The target is the metal-sulfur cluster biosynthetic enzyme.

Target sequence: MITKEDVLKAIEDVKHPAIDLSLVELGIVKTVEVENNKVKIIFAFPFPNIPIADMLINSIKQPIIGLGAEYEDSIVMMTEEEKQRFLMLEQSAWKGM

Starting binder sequence: DRYSELARLFKGLKKEYPENADIFQQLITAAQDASAALSDGELFAEKLYNFRSIFGANIDIAQKLIKEYKAQ

In silico complex, binder last:
Amino acid sequence: MITKEDVLKAIEDVKHPAIDLSLVELGIVKTVEVENNKVKIIFAFPFPNIPIADMLINSIKQPIIGLGAEYEDSIVMMTEEEKQRFLMLEQSAWKGM
Amino acid sequence: DRYSELARLFKGLKKEYPENADIFQQLITAAQDASAALSDGELFAEKLYNFRSIFGANIDIAQKLIKEYKAQ
């Protein structure tokens, strides 16, 4: 019923509040798994205890629930390679003050 | 340094706009953390990300009040 393509289309344009890139492009959305009507998201964060973690998670969760899916997520830390890529993207696309 | 200057700016904004004090206090703390971490590149990257995230999450009200404050 709900496909991985449906989920990706629903979330692919969800942007970071401070960086002019999507959470998918940043690697913050690391894995999207879909089985039947259940969607599992694995988030990857570059640092522990980030202050806007709940805002980021909810910005992905809400569109998925809007598809009528059962939703679950988990959080991992970015690998060093993922973090270095994230930091490069942040530097290039930070919205500024 | 730049982040200690930003912390000073946000201290002024906190006093001028007490209804937004919680936002400006978060920005003060994040800017001070970034300033303290300047010589530690990995820690600085973390503290800078936290500062940018708080500012970005509140960007409309923060930019508005900074502009009004500086116009005085």

All structures and binding outcomes described here are computed predictions, and none has been measured.

What happens when the binder's Glu46, in helix 3, is shortened by the change Glu46Asp?

Result: Predicted affinity is much lower, and the starting design remains the current lead. Glu46 rests against the target's Phe47, whereas the candidate cannot be placed reliably on the target. Aspartate keeps the negative charge, so the difficulty probably lies in its shape.

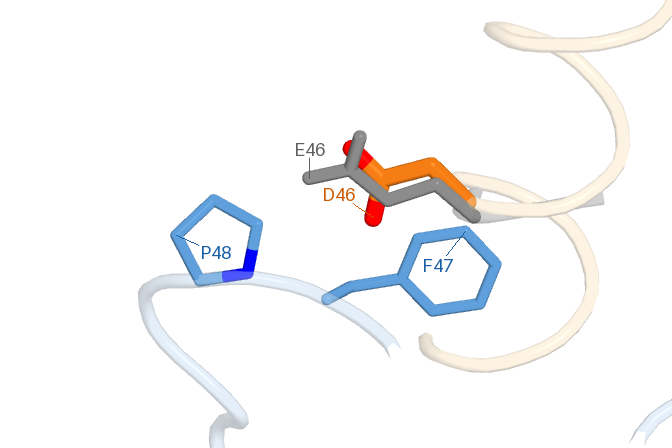
Glu46Asp beside the target's Phe47 and Pro48, with the old side chain gray, the new one orange and target residues blue. Each close-up shows one of several predicted models, with close polar atoms joined by dashes; the text goes by what most predictions agree on, which may be fewer bonds.

Does it matter if Ala7Glu puts a negative charge on the binder's helix 1?

Result: Predicted affinity is higher, and this candidate becomes the current lead. Neither alanine nor glutamate makes a consistent contact with the target here, so the contacts do not explain the gain.

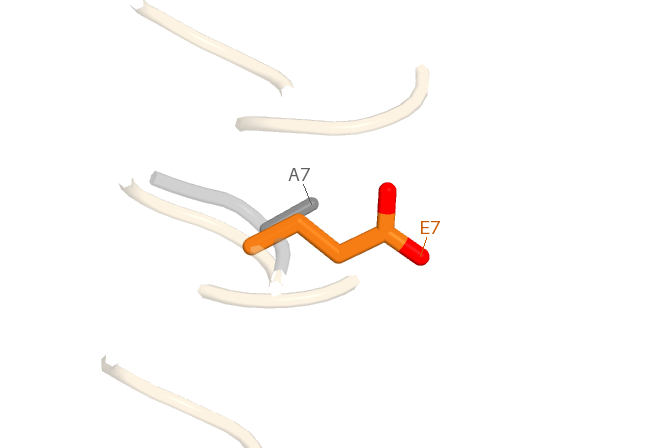
Ala7Glu, with no target residue near enough to be drawn.

How does the binder respond to Ile66Met, which exchanges one hydrophobic side chain for another in helix 3?

Result: The change gives higher predicted affinity and joins Glu7 in the current lead. Isoleucine only grazes the target's Met97, while methionine packs against it. The longer, unbranched side chain probably reaches this neighbor more easily.

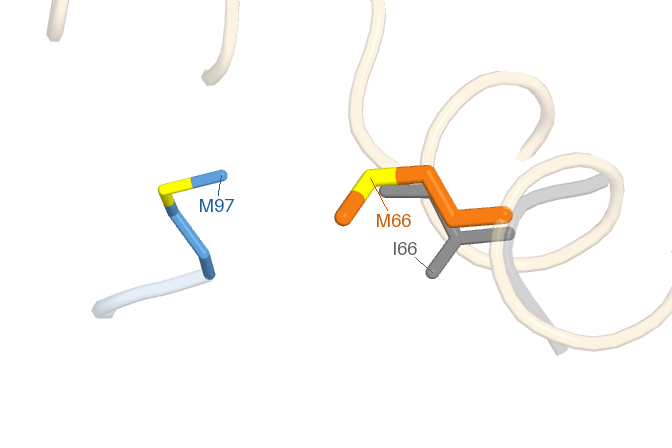
Ile66Met beside the target's Met97.

What does Gln63Ala, one turn earlier in the same helix, do?

Result: Predicted affinity falls far below that of the current lead, so Gln63 stays. Glutamine forms a hydrogen bond to the backbone of the target's Met97, while alanine has no lasting contact. The binder's Ala57 picks up the target's Pro17, but Ala45 and Phe51 lose the target's Leu87 and Met97, respectively. This wider rearrangement may matter more than the hydrogen bond itself.

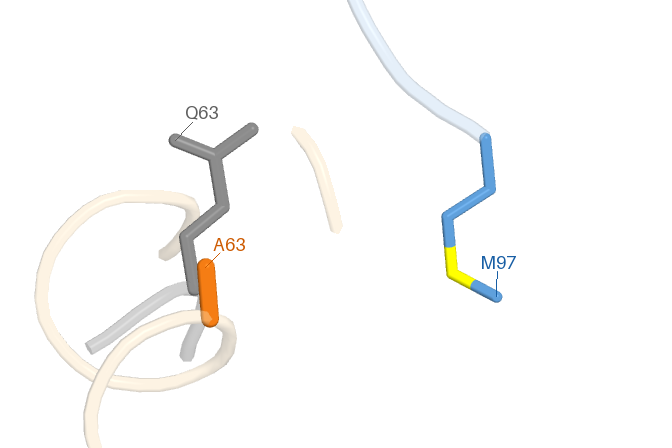
Gln63Ala with the target's Met97.

What follows from Leu65Pro, also in the binder's helix 3?

Result: This candidate has much lower predicted affinity and is set aside. Neither residue engages the target, yet the binder's Ala45 leaves the target's Leu87 and Gln63 loses its hydrogen bond, while Ala57 gains the target's Pro17. Proline lacks the backbone hydrogen that a helix relies on, so it may distort the binding helix.

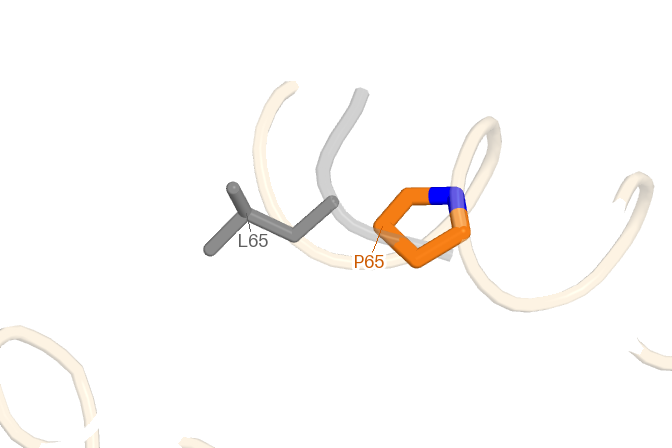
Leu65Pro, with no target residue within drawing range.

Does Arg8Lys, a swap of positive side chains in the binder's helix 1, make a difference?

Result: Predicted affinity is about the same, and the current lead keeps Arg8. Neither side chain has a regular partner on the target and the charge is preserved, which may be why so little changes.

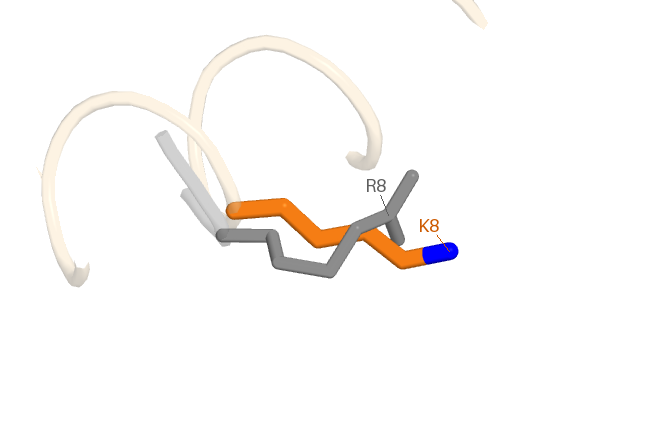
Arg8Lys, with no target residue close enough to show.

What if Tyr49Arg replaces an aromatic ring in the binder's helix 3 with a flexible, charged side chain?

Result: Predicted affinity is far lower, and the change is dropped. Tyr49 hydrogen-bonds to the target's His16 and packs against His16, Phe47, Ile50, Phe86 and Glu90. With arginine, no dependable bound arrangement emerges. This largely aromatic and hydrophobic pocket is probably a poor home for a positive charge.

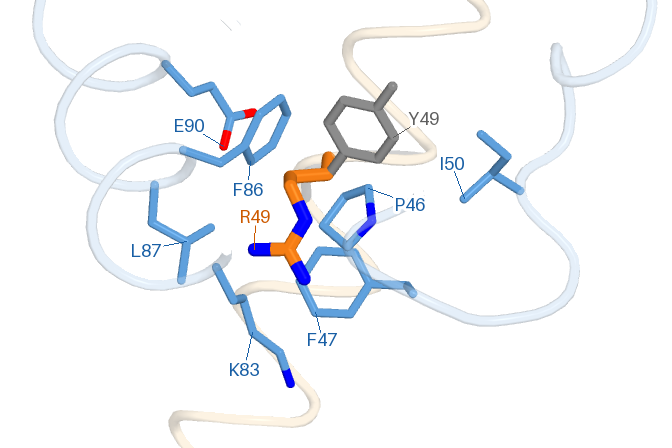
Tyr49Arg laid onto the earlier design's pose, among the target's Pro46, Phe47, Ile50, Lys83, Phe86, Leu87 and Glu90.

How does adding a side chain to the binder's helix 3 with Gly56Met turn out?

Result: The candidate is much lower in predicted affinity, so Gly56 remains. Glycine just brushes the target's Pro17 and Ala18, and with methionine the binder's placement becomes uncertain. The helix may pass too close to this target loop to leave room for a large side chain.

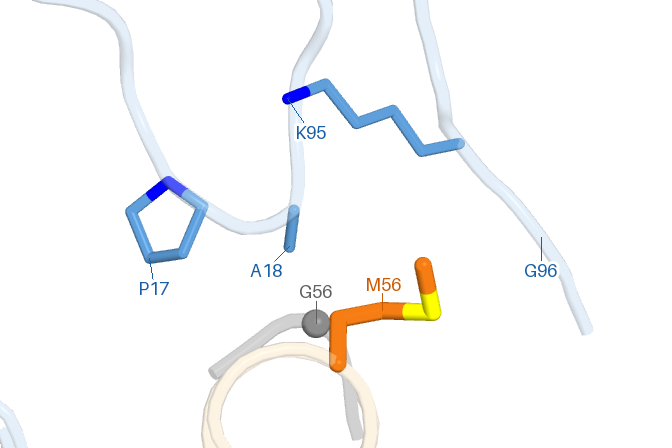
Gly56Met near the target's Pro17, Ala18, Lys95 and Gly96.

What comes of Ile59Arg, which trades a hydrophobic residue in the binder's helix 3 for a positive one?

Result: Predicted affinity is higher, and Arg59 enters the current lead alongside Glu7 and Met66. Isoleucine scarcely reaches the target's Lys95 and Gly96. Arginine lies against Lys95 and hydrogen-bonds to the backbone of Gly96. These gains appear to outweigh the cost of bringing its positive charge near that of the lysine.

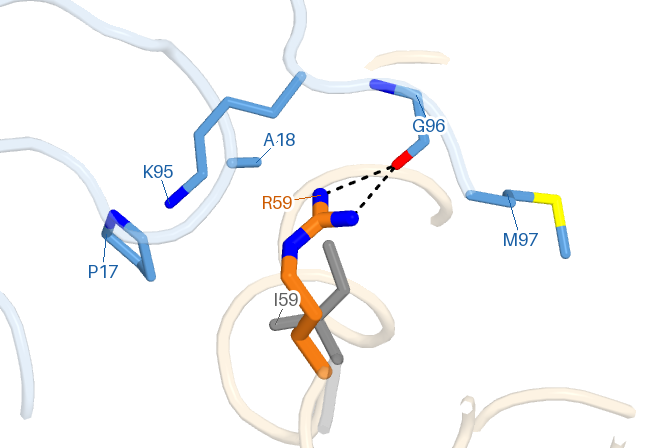
Ile59Arg with the target's Pro17, Ala18, Lys95, Gly96 and Met97.

And what about Phe55Lys, which brings another positive charge to that helix?

Result: Predicted affinity drops steeply, and Phe55 is kept. Lysine still touches the target's Met97, as phenylalanine does, and the binder's Ala57 gains the target's Pro17. However, the binder's Leu6, Ala45 and Tyr49 lose the target's Met97, Leu87 and Glu90, respectively. The ring probably supplies a hydrophobic surface around Met97 that lysine cannot match.

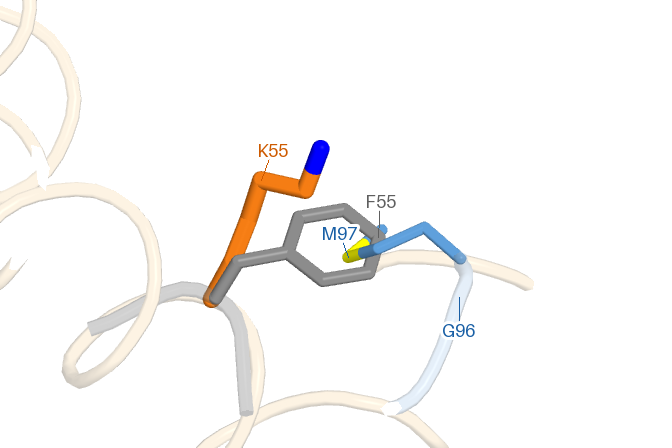
Phe55Lys beside the target's Gly96 and Met97.

How does the binder fare with Tyr49Leu, a smaller, nonpolar substitution?

Result: Predicted affinity is lower, so the current lead retains tyrosine. Leucine still meets the target's Phe47, Phe86 and Glu90, but gives up Ile50 and His16, hydrogen bond included. The binder's Ala45 also loses the target's Leu87. Leucine seems to satisfy part of the pocket, which would explain a milder penalty than with arginine.

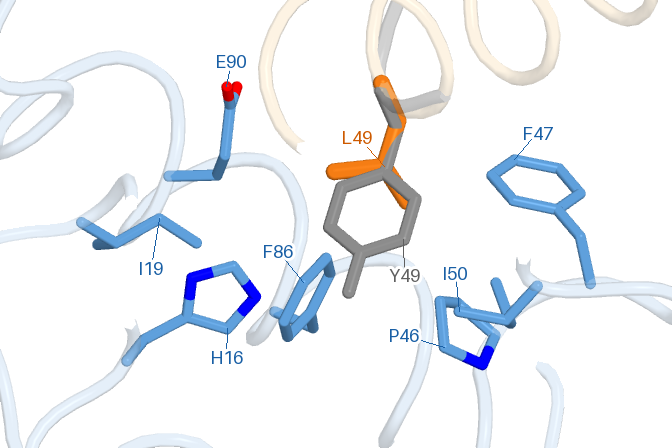
Tyr49Leu among the target's His16, Ile19, Pro46, Phe47, Ile50, Phe86 and Glu90.

What is the effect of Gln63Glu, which turns the binder's amide into an acid of similar size?

Result: Predicted affinity is essentially unchanged, and Gln63 stays. Glutamate only skims the target's Met97, without the backbone hydrogen bond, and the binder's Arg59 and Met66 stop packing against the target's Lys95 and Met97, respectively. The contacts do not explain why this is tolerated. Taken with the alanine candidate, it suggests that side-chain length or polarity counts for more than that bond.

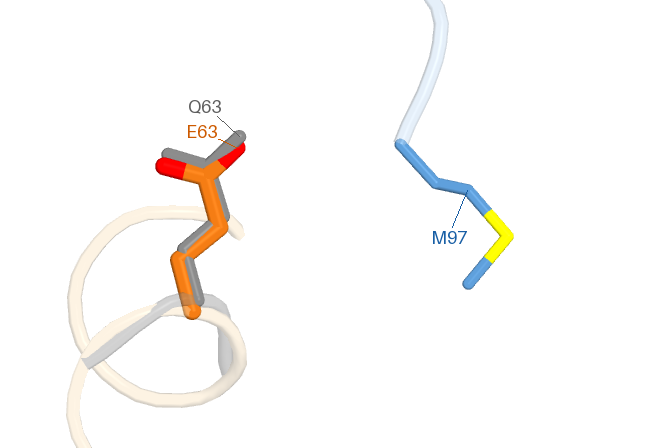
Gln63Glu next to the target's Met97.

What happens when Glu46Ala removes the charge and most of this binder side chain?

Result: Predicted affinity holds roughly level, and the change is not carried forward. Alanine sits against the target's Phe47, as glutamate does. The negative charge therefore seems dispensable, and shortness alone cannot account for the aspartate outcome.

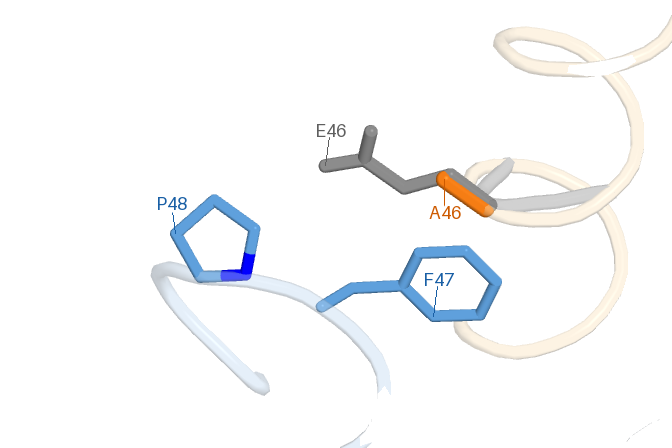
Glu46Ala beside the target's Phe47 and Pro48.

Where does Arg52Ile, a branched hydrophobic replacement in helix 3, leave the binder?

Result: It has lower predicted affinity, and Arg52 is retained. Arginine forms a salt bridge with the target's Glu90 and lies against Trp94. Isoleucine touches both of them and the target's Ala18, but cannot pair with a charge. The binder's Ala45 gains the target's Phe47, while Tyr49 loses Glu90. The added packing apparently does not make up for the salt bridge.

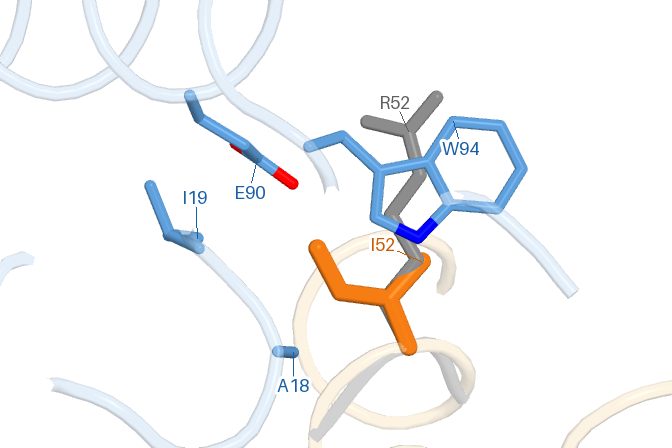
Arg52Ile with the target's Ala18, Ile19, Glu90 and Trp94.

What does the shorter, neutral side chain of Arg59Asn mean for the binder?

Result: Predicted affinity is much lower, leaving the current lead as it is. Asparagine keeps none of arginine's contacts with the target's Lys95 and Gly96. The binder's Gln63 also loses its hydrogen bond, and Tyr49 parts from the target's Glu90. Reach seems more valuable here than relief from charge repulsion.

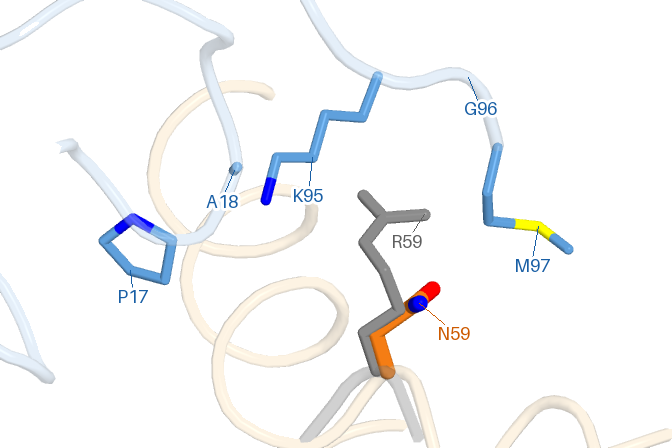
Arg59Asn near the target's Pro17, Ala18, Lys95, Gly96 and Met97.

What if Gly56Trp gives the binder a broad aromatic side chain?

Result: The change brings far lower predicted affinity and is discarded. Glycine's light touch on the target's Pro17 and Ala18 gives way to a complex with no well-defined arrangement. As with methionine, crowding is the likely cause.

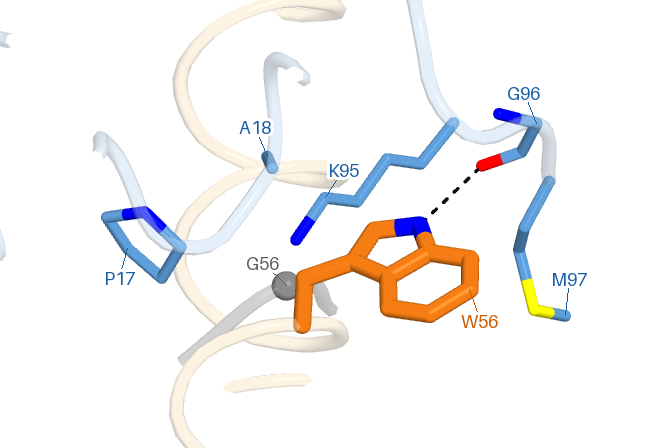
Gly56Trp with the target's Pro17, Ala18, Lys95, Gly96 and Met97.

How does Ala57Pro, at the neighboring binder position, compare with the current lead?

Result: Its predicted affinity is lower, so Ala57 stays. Proline keeps alanine's contact with the target's Met55 and adds Pro17, while the binder's Arg52 and Phe55 gain packing against the target's Glu90 and Trp94, respectively. Extra contacts need not make a better design, and strain from proline within the helix may outweigh them.

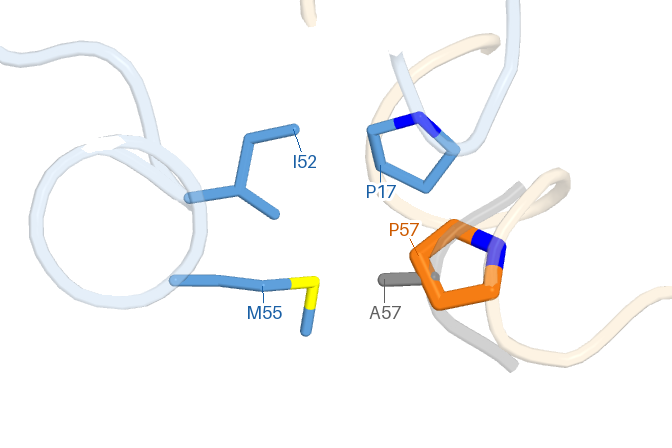
Ala57Pro beside the target's Pro17, Ile52 and Met55.

What does a hydrophobic leucine, introduced by Glu46Leu, do for the binder?

Result: Predicted affinity is much lower, and Glu46 remains. Glutamate leans on the target's Phe47, but the leucine candidate finds no convincing position on the target. Leucine and aspartate both branch at the second side-chain carbon, unlike glutamate and alanine, so that shape may fit poorly here.

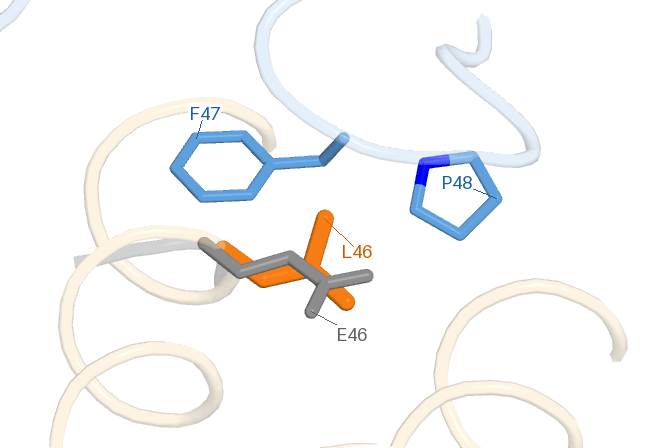
Glu46Leu next to the target's Phe47 and Pro48.

The best design overall carries Ala7Glu, Ile59Arg and Ile66Met. Its predicted affinity is much higher than that of the starting binder, and its interface is modelled with confidence.

Final binder sequence: DRYSELERLFKGLKKEYPENADIFQQLITAAQDASAALSDGELFAEKLYNFRSIFGANRDIAQKLMKEYKAQ

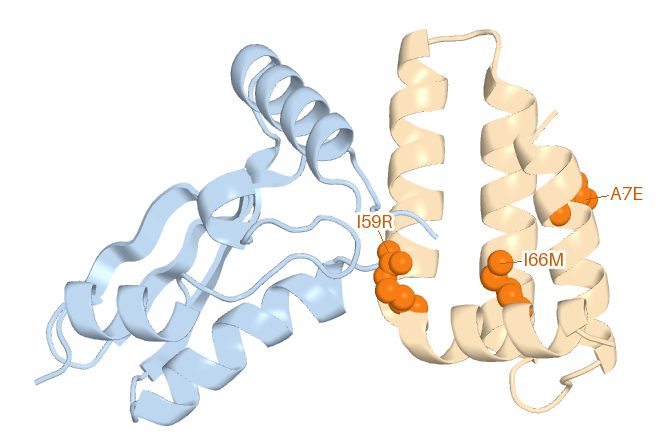
The whole final complex, with the target pale blue, the binder pale orange and the side chains that differ from the start as orange spheres.

For this target, the predictions favor a binder that presents an unbroken helix 3. Position 49 does best with tyrosine, which packs among the target's Phe47, Ile50 and Phe86 and hydrogen-bonds to His16. Arginine is preferred at binder position 52, where it pairs with the target's Glu90, and at 59, where it reaches the backbone of the target's Gly96. The target's Met97 appears to want hydrophobic surroundings, supplied by the binder's Phe55 and Met66 together with the untested Leu6 and Phe51. Nearby, binder position 63 accepts glutamine or glutamate. Glu7 is also favored, although no contact explains why.

The predictions argue against bulky replacements for the binder's Gly56, proline at 57 or 65, positive side chains at 49 or 55, and trimming 59 to asparagine or 63 to alanine. At binder position 46, beside the target's Phe47, they favor glutamate or alanine and weigh heavily against aspartate and leucine.